A loop leucine on ribosomal silencing factor RsfS, the target here, lies against the third heavy-chain loop of the starting antibody Fv.

Target sequence: MTSLELAKEAAKILDSKKGIDIQAIGVREVTTLADYFVIAAGGSGTQVKALADEVEFQFKQLGISPNHIEGHRSNTWILLDYGNVVVHVFLKETRDFYDLERLWQDGEQIDLSSVLE

Starting design: VH: EVQLLESGGGLVQPGGSLRLSCAASGFTFSNFAMSWVRQAPGKGLEWVSSIRGSSGTTYYADSVKGRFTISRDNSKNTLYLQMNSLRAEDTAVYYCARLGSPFSTDPEYQSVWGQGTTVTVSS VL: QAVLTQPASLSASPGASASLTCTLRSGISVGRYAIYWYQQKPGSPPQYLLRYLSDYNKQQGSGVPSRFSGSKDASANAGILLISGLQSEDEADYYCMIEHRRNEVFGGGTKLTVL

The structures are computed, and every effect on binding is a judgment drawn from how a model rates the predicted interface, with nothing measured. Binder residues carry HC (heavy chain) or LC (light chain), and all others belong to the target. Numbering is sequential along each chain. Each trial alters the template, the best design so far, which is replaced only when a variant outperforms it.

Problem 1. HC F103, in CDR-H3, rests against target L33, F37, L79 and H88, and its backbone hydrogen-bonds to H72. What does HC F103Y do?

Solution. The variant ties with the template in silico. Tyrosine adds W77, V86 and W104 but gives up L33 and the H72 bond, so gains and losses may cancel.

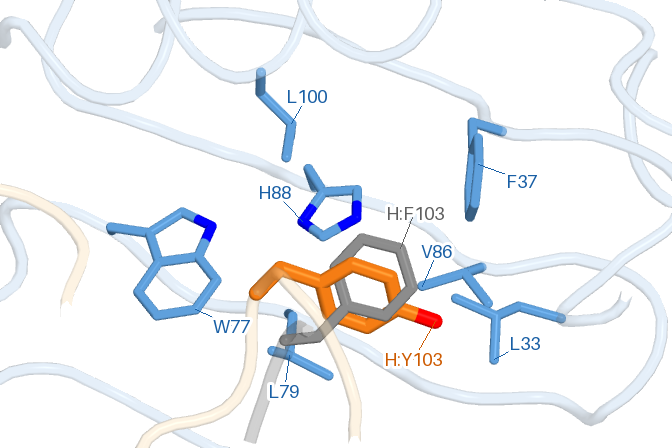
HC F103Y, old side chain gray and new orange, with target residues including L33, F37 and H88 in blue. Dashes in these pictures mark polar contacts in a single prediction; the discussion ignores those that don't recur across predictions.

Problem 2. HC Y109 touches H68 and bonds to the N67 backbone, while LC R102, in CDR-L3, touches T31 and forms a salt bridge with E29. How does HC Y109R/LC R102N fare?

Solution. In silico, little changes. The new arginine keeps H68 and pairs with D81. Asparagine bonds to the backbone of R28, E29, T31 and T32, perhaps offsetting the lost salt bridge.

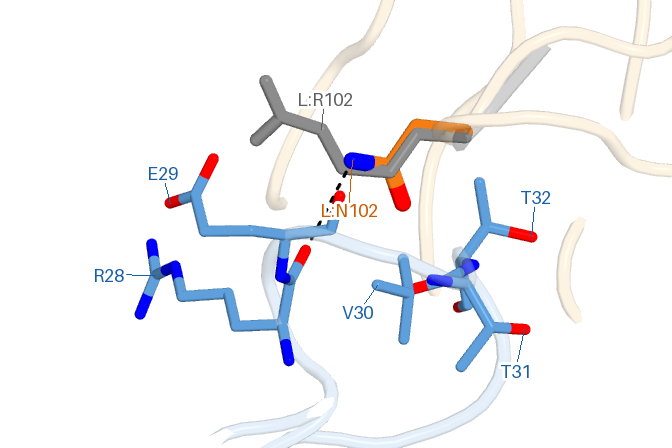
LC R102N beside target R28 through T32.

Problem 3. What follows when LC R102Q alone removes the charge that pairs with E29?

Solution. This variant also matches the template. Glutamine lies along E29, V30 and T31 and bonds to the R28 backbone, suggesting that the salt bridge is dispensable.

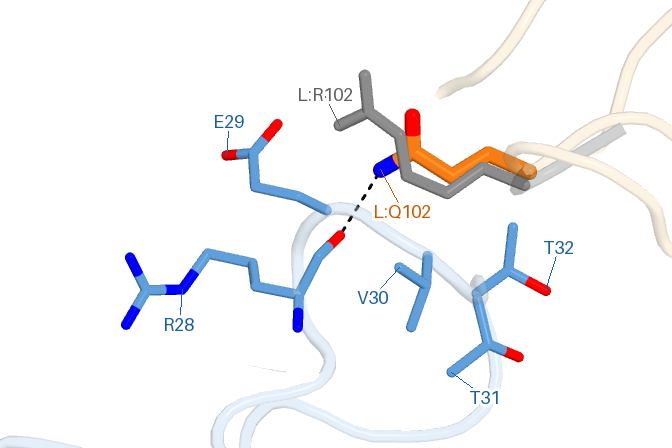
LC R102Q with target R28, E29, V30 and T31.

Problem 4. LC L53, in CDR-L2, leans on L103 in a target helix. What is the effect of LC L53Q?

Solution. It outperforms the template in silico and is carried forward. Glutamine keeps the L103 contact and hydrogen-bonds to D99, while LC S54 gains a bond to the F97 backbone. A side chain with more reach than leucine may fit this partly polar spot better.

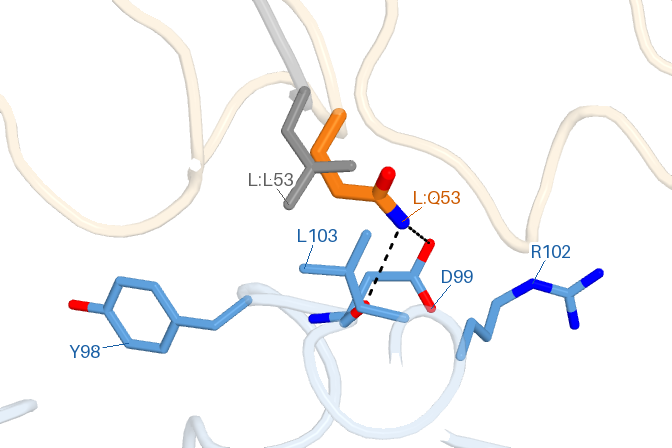
LC L53Q near target Y98, D99 and L103.

Problem 5. LC R102 now lies along E29, V30 and T31, still paired with E29. How does LC R102E compare?

Solution. The variant underperforms in silico. Glutamate retains a backbone bond to V30 but loses T31 and the salt bridge. Since neutral side chains are tolerated here, repulsion from E29 is the likely cause.

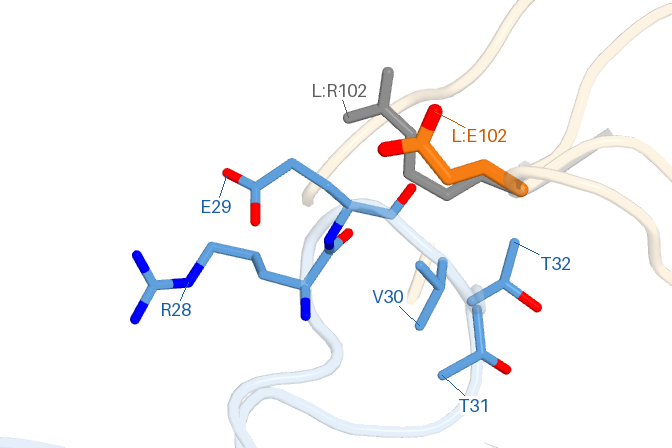
LC R102E with target E29, V30 and T31.

Problem 6. HC F103 sits in a largely hydrophobic pocket of L33, F37, W77, L79, H88 and W104. What happens with HC F103W?

Solution. Predicted binding holds steady. Tryptophan picks up V86 while losing W77 and the backbone bond to H72. The pocket seems to accept a larger ring without rewarding it.

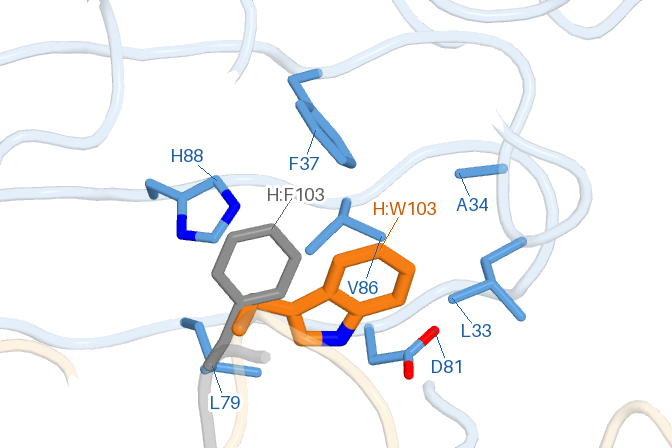
HC F103W among target L33, F37, L79, V86 and H88.

Problem 7. HC A33, in CDR-H1, makes no consistent contact with the target. What does HC A33V bring?

Solution. By a wide margin, it outperforms the template in silico and takes its place. Valine reaches T32 and L33, and HC R52 shifts its packing from T32 to L33. The branched side chain probably fills space that alanine leaves empty.

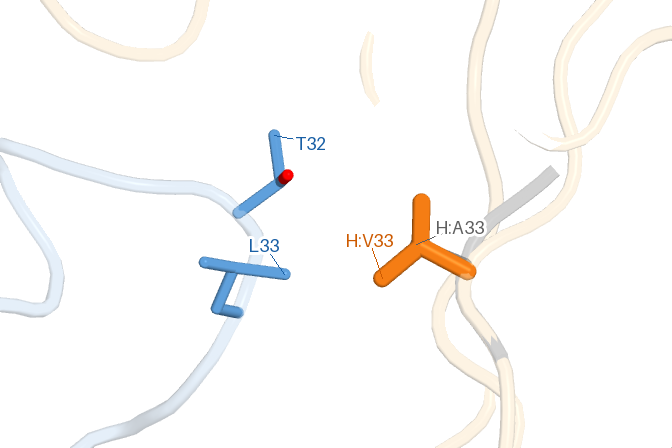
HC A33V beside target T32 and L33.

Problem 8. HC R52, in CDR-H2, forms a salt bridge with D35 and hydrogen-bonds to N84 and the backbone of T32 and A34. How does HC R52T fare?

Solution. It underperforms in silico. Threonine only grazes T32, and HC V33 loses its contact with L33. A short, neutral side chain apparently cannot replace arginine's network across two target loops.

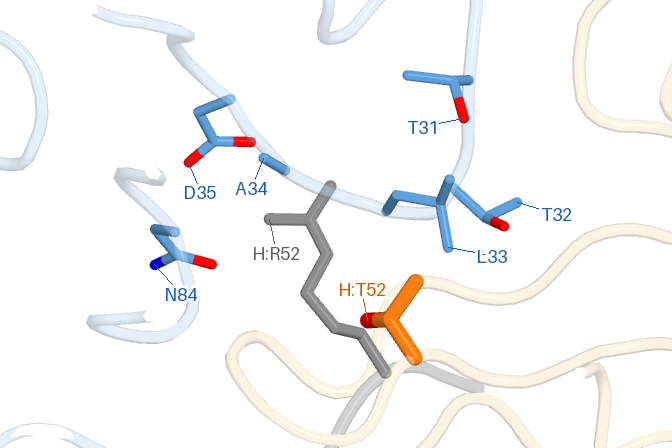
HC R52T with target T32, A34, D35 and N84.

Problem 9. HC F103 occupies its pocket, and LC E104, in CDR-L3, only brushes T32. What comes of HC F103Y/LC E104Y?

Solution. The pair outperforms the template in silico, and both substitutions are kept. HC Y103 retains the pocket contacts and adds W104, while LC Y104 presses against T32 and hydrogen-bonds to it. Fuller packing at either site could explain the gain. HC F103Y alone is neutral on the starting design, but neither substitution is isolated on this template.

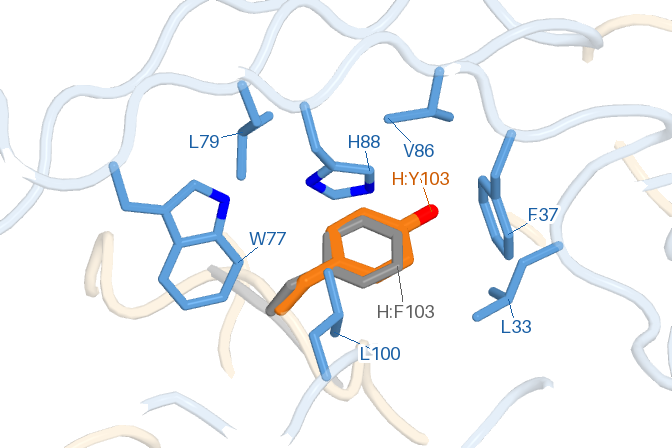
HC F103Y among target L33, F37, W77, L79 and H88.

Problem 10. HC Y109, in CDR-H3, now contacts only H68. What does HC Y109R do by itself?

Solution. The result is level with the template. Arginine stays on H68 and again pairs with D81, while HC N31 loses its bond to the N67 backbone. The new salt bridge may only just repay the cost of shedding water.

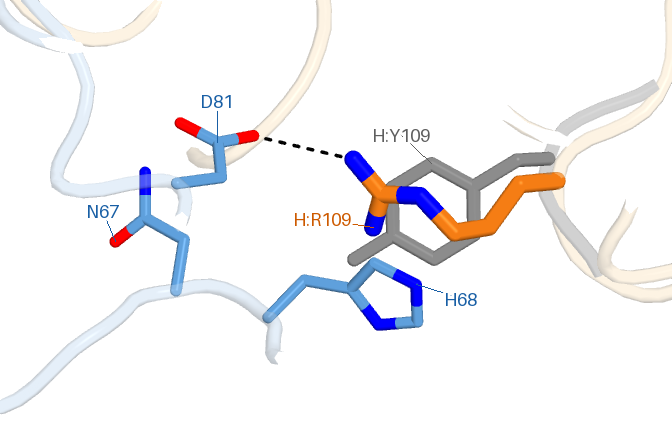
HC Y109R near target N67, H68 and D81.

Problem 11. HC R52 engages T32 through D35 and N84, whereas LC D55 scarcely meets R73. How does HC R52L/LC D55E compare?

Solution. In silico it underperforms severely. Leucine touches only T32, and the glutamate finds no lasting partner. Loss of the arginine network is the likelier cause, given trial 8, although the two substitutions are not separated.

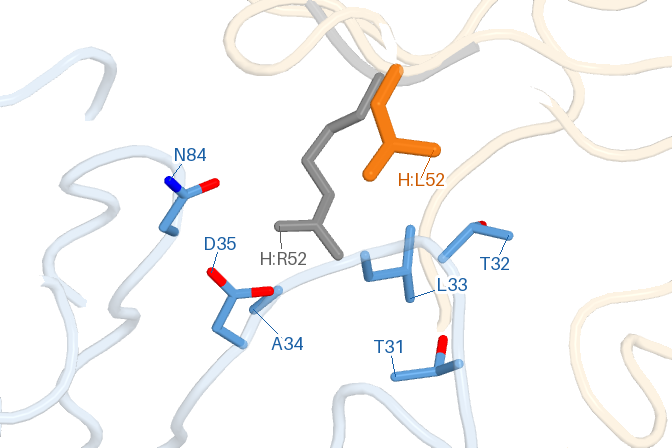
HC R52L with target T32, A34, D35 and N84.

Problem 12. HC Y103 fills the pocket and bonds through its backbone to H72, and HC Y109 rests on H68. What is the effect of HC Y103F/HC Y109N?

Solution. This combination underperforms in silico. Phenylalanine keeps the pocket contacts but loses the H72 bond, asparagine hardly reaches H68, and HC D106 also leaves H68. Looser contact with these histidines may be responsible, but neither substitution can be singled out.

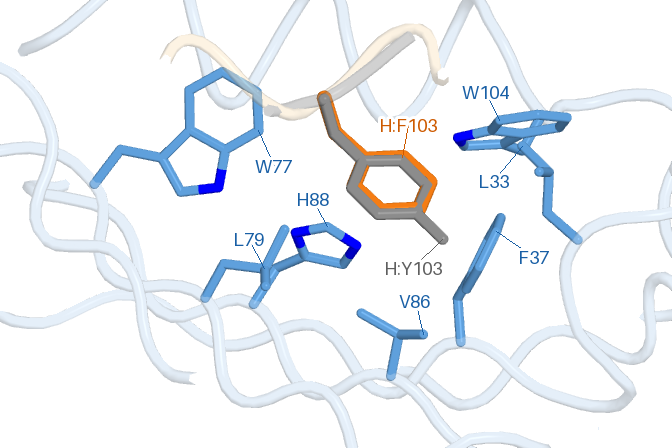
HC Y103F among target F37, W77, H88 and W104.

Problem 13. HC V33 sits against T32 and L33, and LC E99, in CDR-L3, hydrogen-bonds to T31 and T32. What follows from HC V33I/LC E99Y?

Solution. The variant underperforms by a large margin in silico. Isoleucine keeps valine's contacts, but tyrosine merely skims the loop, without glutamate's hydrogen bonds. That loss is a plausible cause, though crowding by isoleucine cannot be excluded.

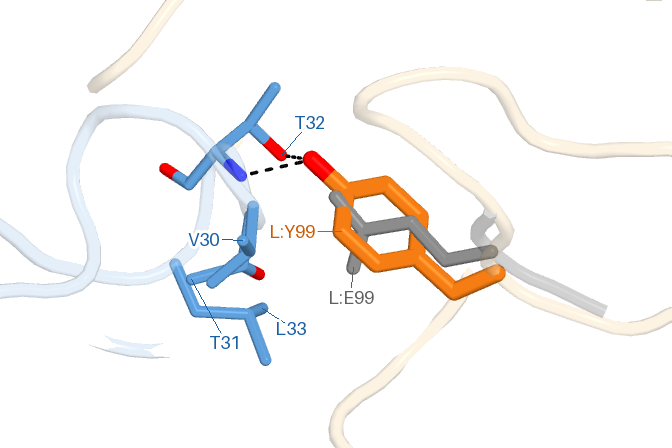
LC E99Y beside target T31, T32 and L33.

Problem 14. LC Q53 touches L103 and bonds to both the side chain and backbone of D99. How does LC Q53Y fare?

Solution. It keeps pace with the template. Tyrosine contacts D99 and L103 and bonds to their backbones, possibly compensating for the bonds that LC S54 and LC N57 lose to F97 and Y98.

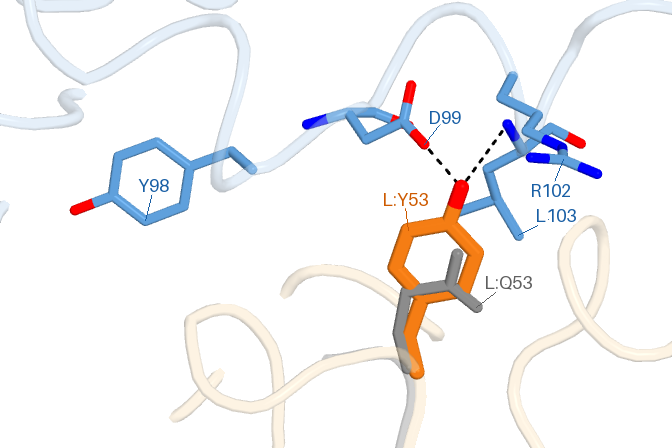
LC Q53Y near target Y98, D99 and L103.

Problem 15. LC Q53F replaces the same glutamine, the partner of D99, with a nonpolar ring. What happens?

Solution. Again, predicted binding is about the same. Phenylalanine contacts only L103, so the D99 bonds appear optional. The contacts do not explain why it matches glutamine when leucine falls short.

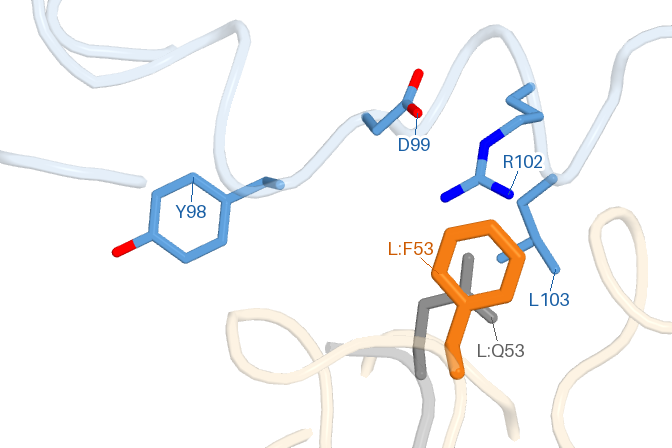
LC Q53F near target Y98, D99 and L103.

Problem 16. HC R52 still links T32, A34, D35 and N84. What does HC R52T do now that HC Y103 and LC Y104 are present?

Solution. Here it underperforms greatly in silico. Threonine contacts just T32, while HC V33 loses L33 and HC S54 loses G83. The added tyrosines seem unable to make up for the missing arginine.

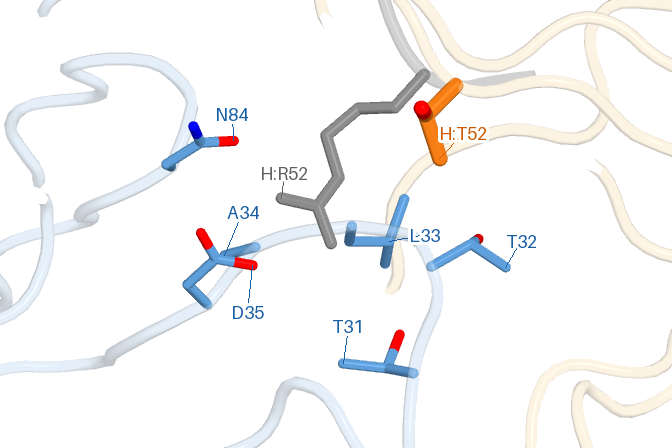
HC R52T beside target T32, L33, D35 and N84.

Problem 17. HC Y109 lies on H68, and LC E99 bonds to T31 and to both the side chain and backbone of T32. How does HC Y109T/LC E99D compare?

Solution. In silico, the pair underperforms sharply. Threonine keeps H68. Aspartate holds T31 and the T32 backbone but misses the T32 side chain, and HC V33 also loses T32. The shorter acid may lack the necessary reach, although its effect is not isolated.

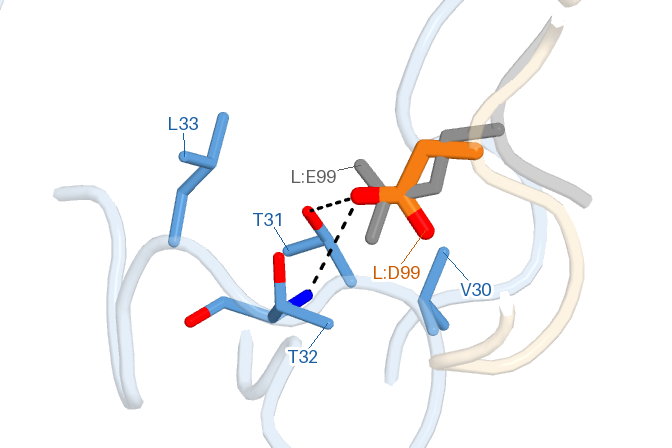
LC E99D beside target V30 through L33.

The best design overall is the template from trial 9, carrying HC A33V/HC F103Y/LC L53Q/LC E104Y. It far outperforms the start in silico, and its interface is predicted with confidence.

Final design: VH: EVQLLESGGGLVQPGGSLRLSCAASGFTFSNFVMSWVRQAPGKGLEWVSSIRGSSGTTYYADSVKGRFTISRDNSKNTLYLQMNSLRAEDTAVYYCARLGSPYSTDPEYQSVWGQGTTVTVSS VL: QAVLTQPASLSASPGASASLTCTLRSGISVGRYAIYWYQQKPGSPPQYLLRYQSDYNKQQGSGVPSRFSGSKDASANAGILLISGLQSEDEADYYCMIEHRRNYVFGGGTKLTVL

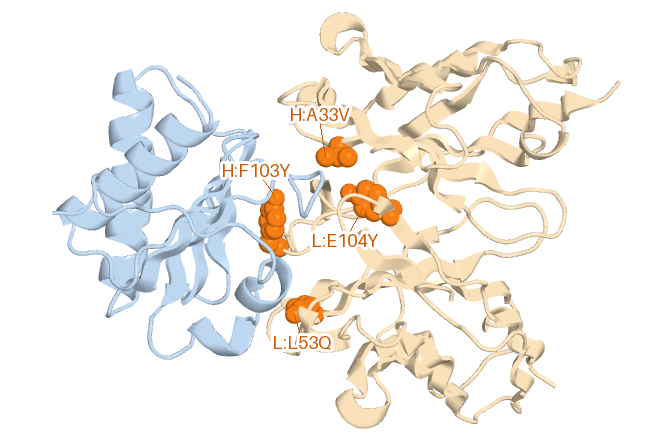
The final complex, target pale blue and binder pale orange, with side chains that differ from the start as orange spheres.

The predictions favor a binder that grips the target loop from E29 to D35. The clearest preferences are arginine at HC 52, reaching D35, N84 and the loop backbone, and valine over alanine at HC 33, against T32 and L33. Paired substitutions suggest, less firmly, glutamate at LC 99 for the two threonines and tyrosine at LC 104 beside T32.

Elsewhere, the modelled pocket around F37, L79 and H88 accepts each aromatic tried at HC 103, with tyrosine in the best design. LC 53 does better with glutamine than leucine, and tyrosine or phenylalanine serves about as well as glutamine. A salt bridge from HC 109 to D81 brings no predicted gain. The predictions argue against shorter, uncharged residues at HC 52 and an acid at LC 102 facing E29, and they counsel caution in disturbing the hydrogen bonds of LC E99.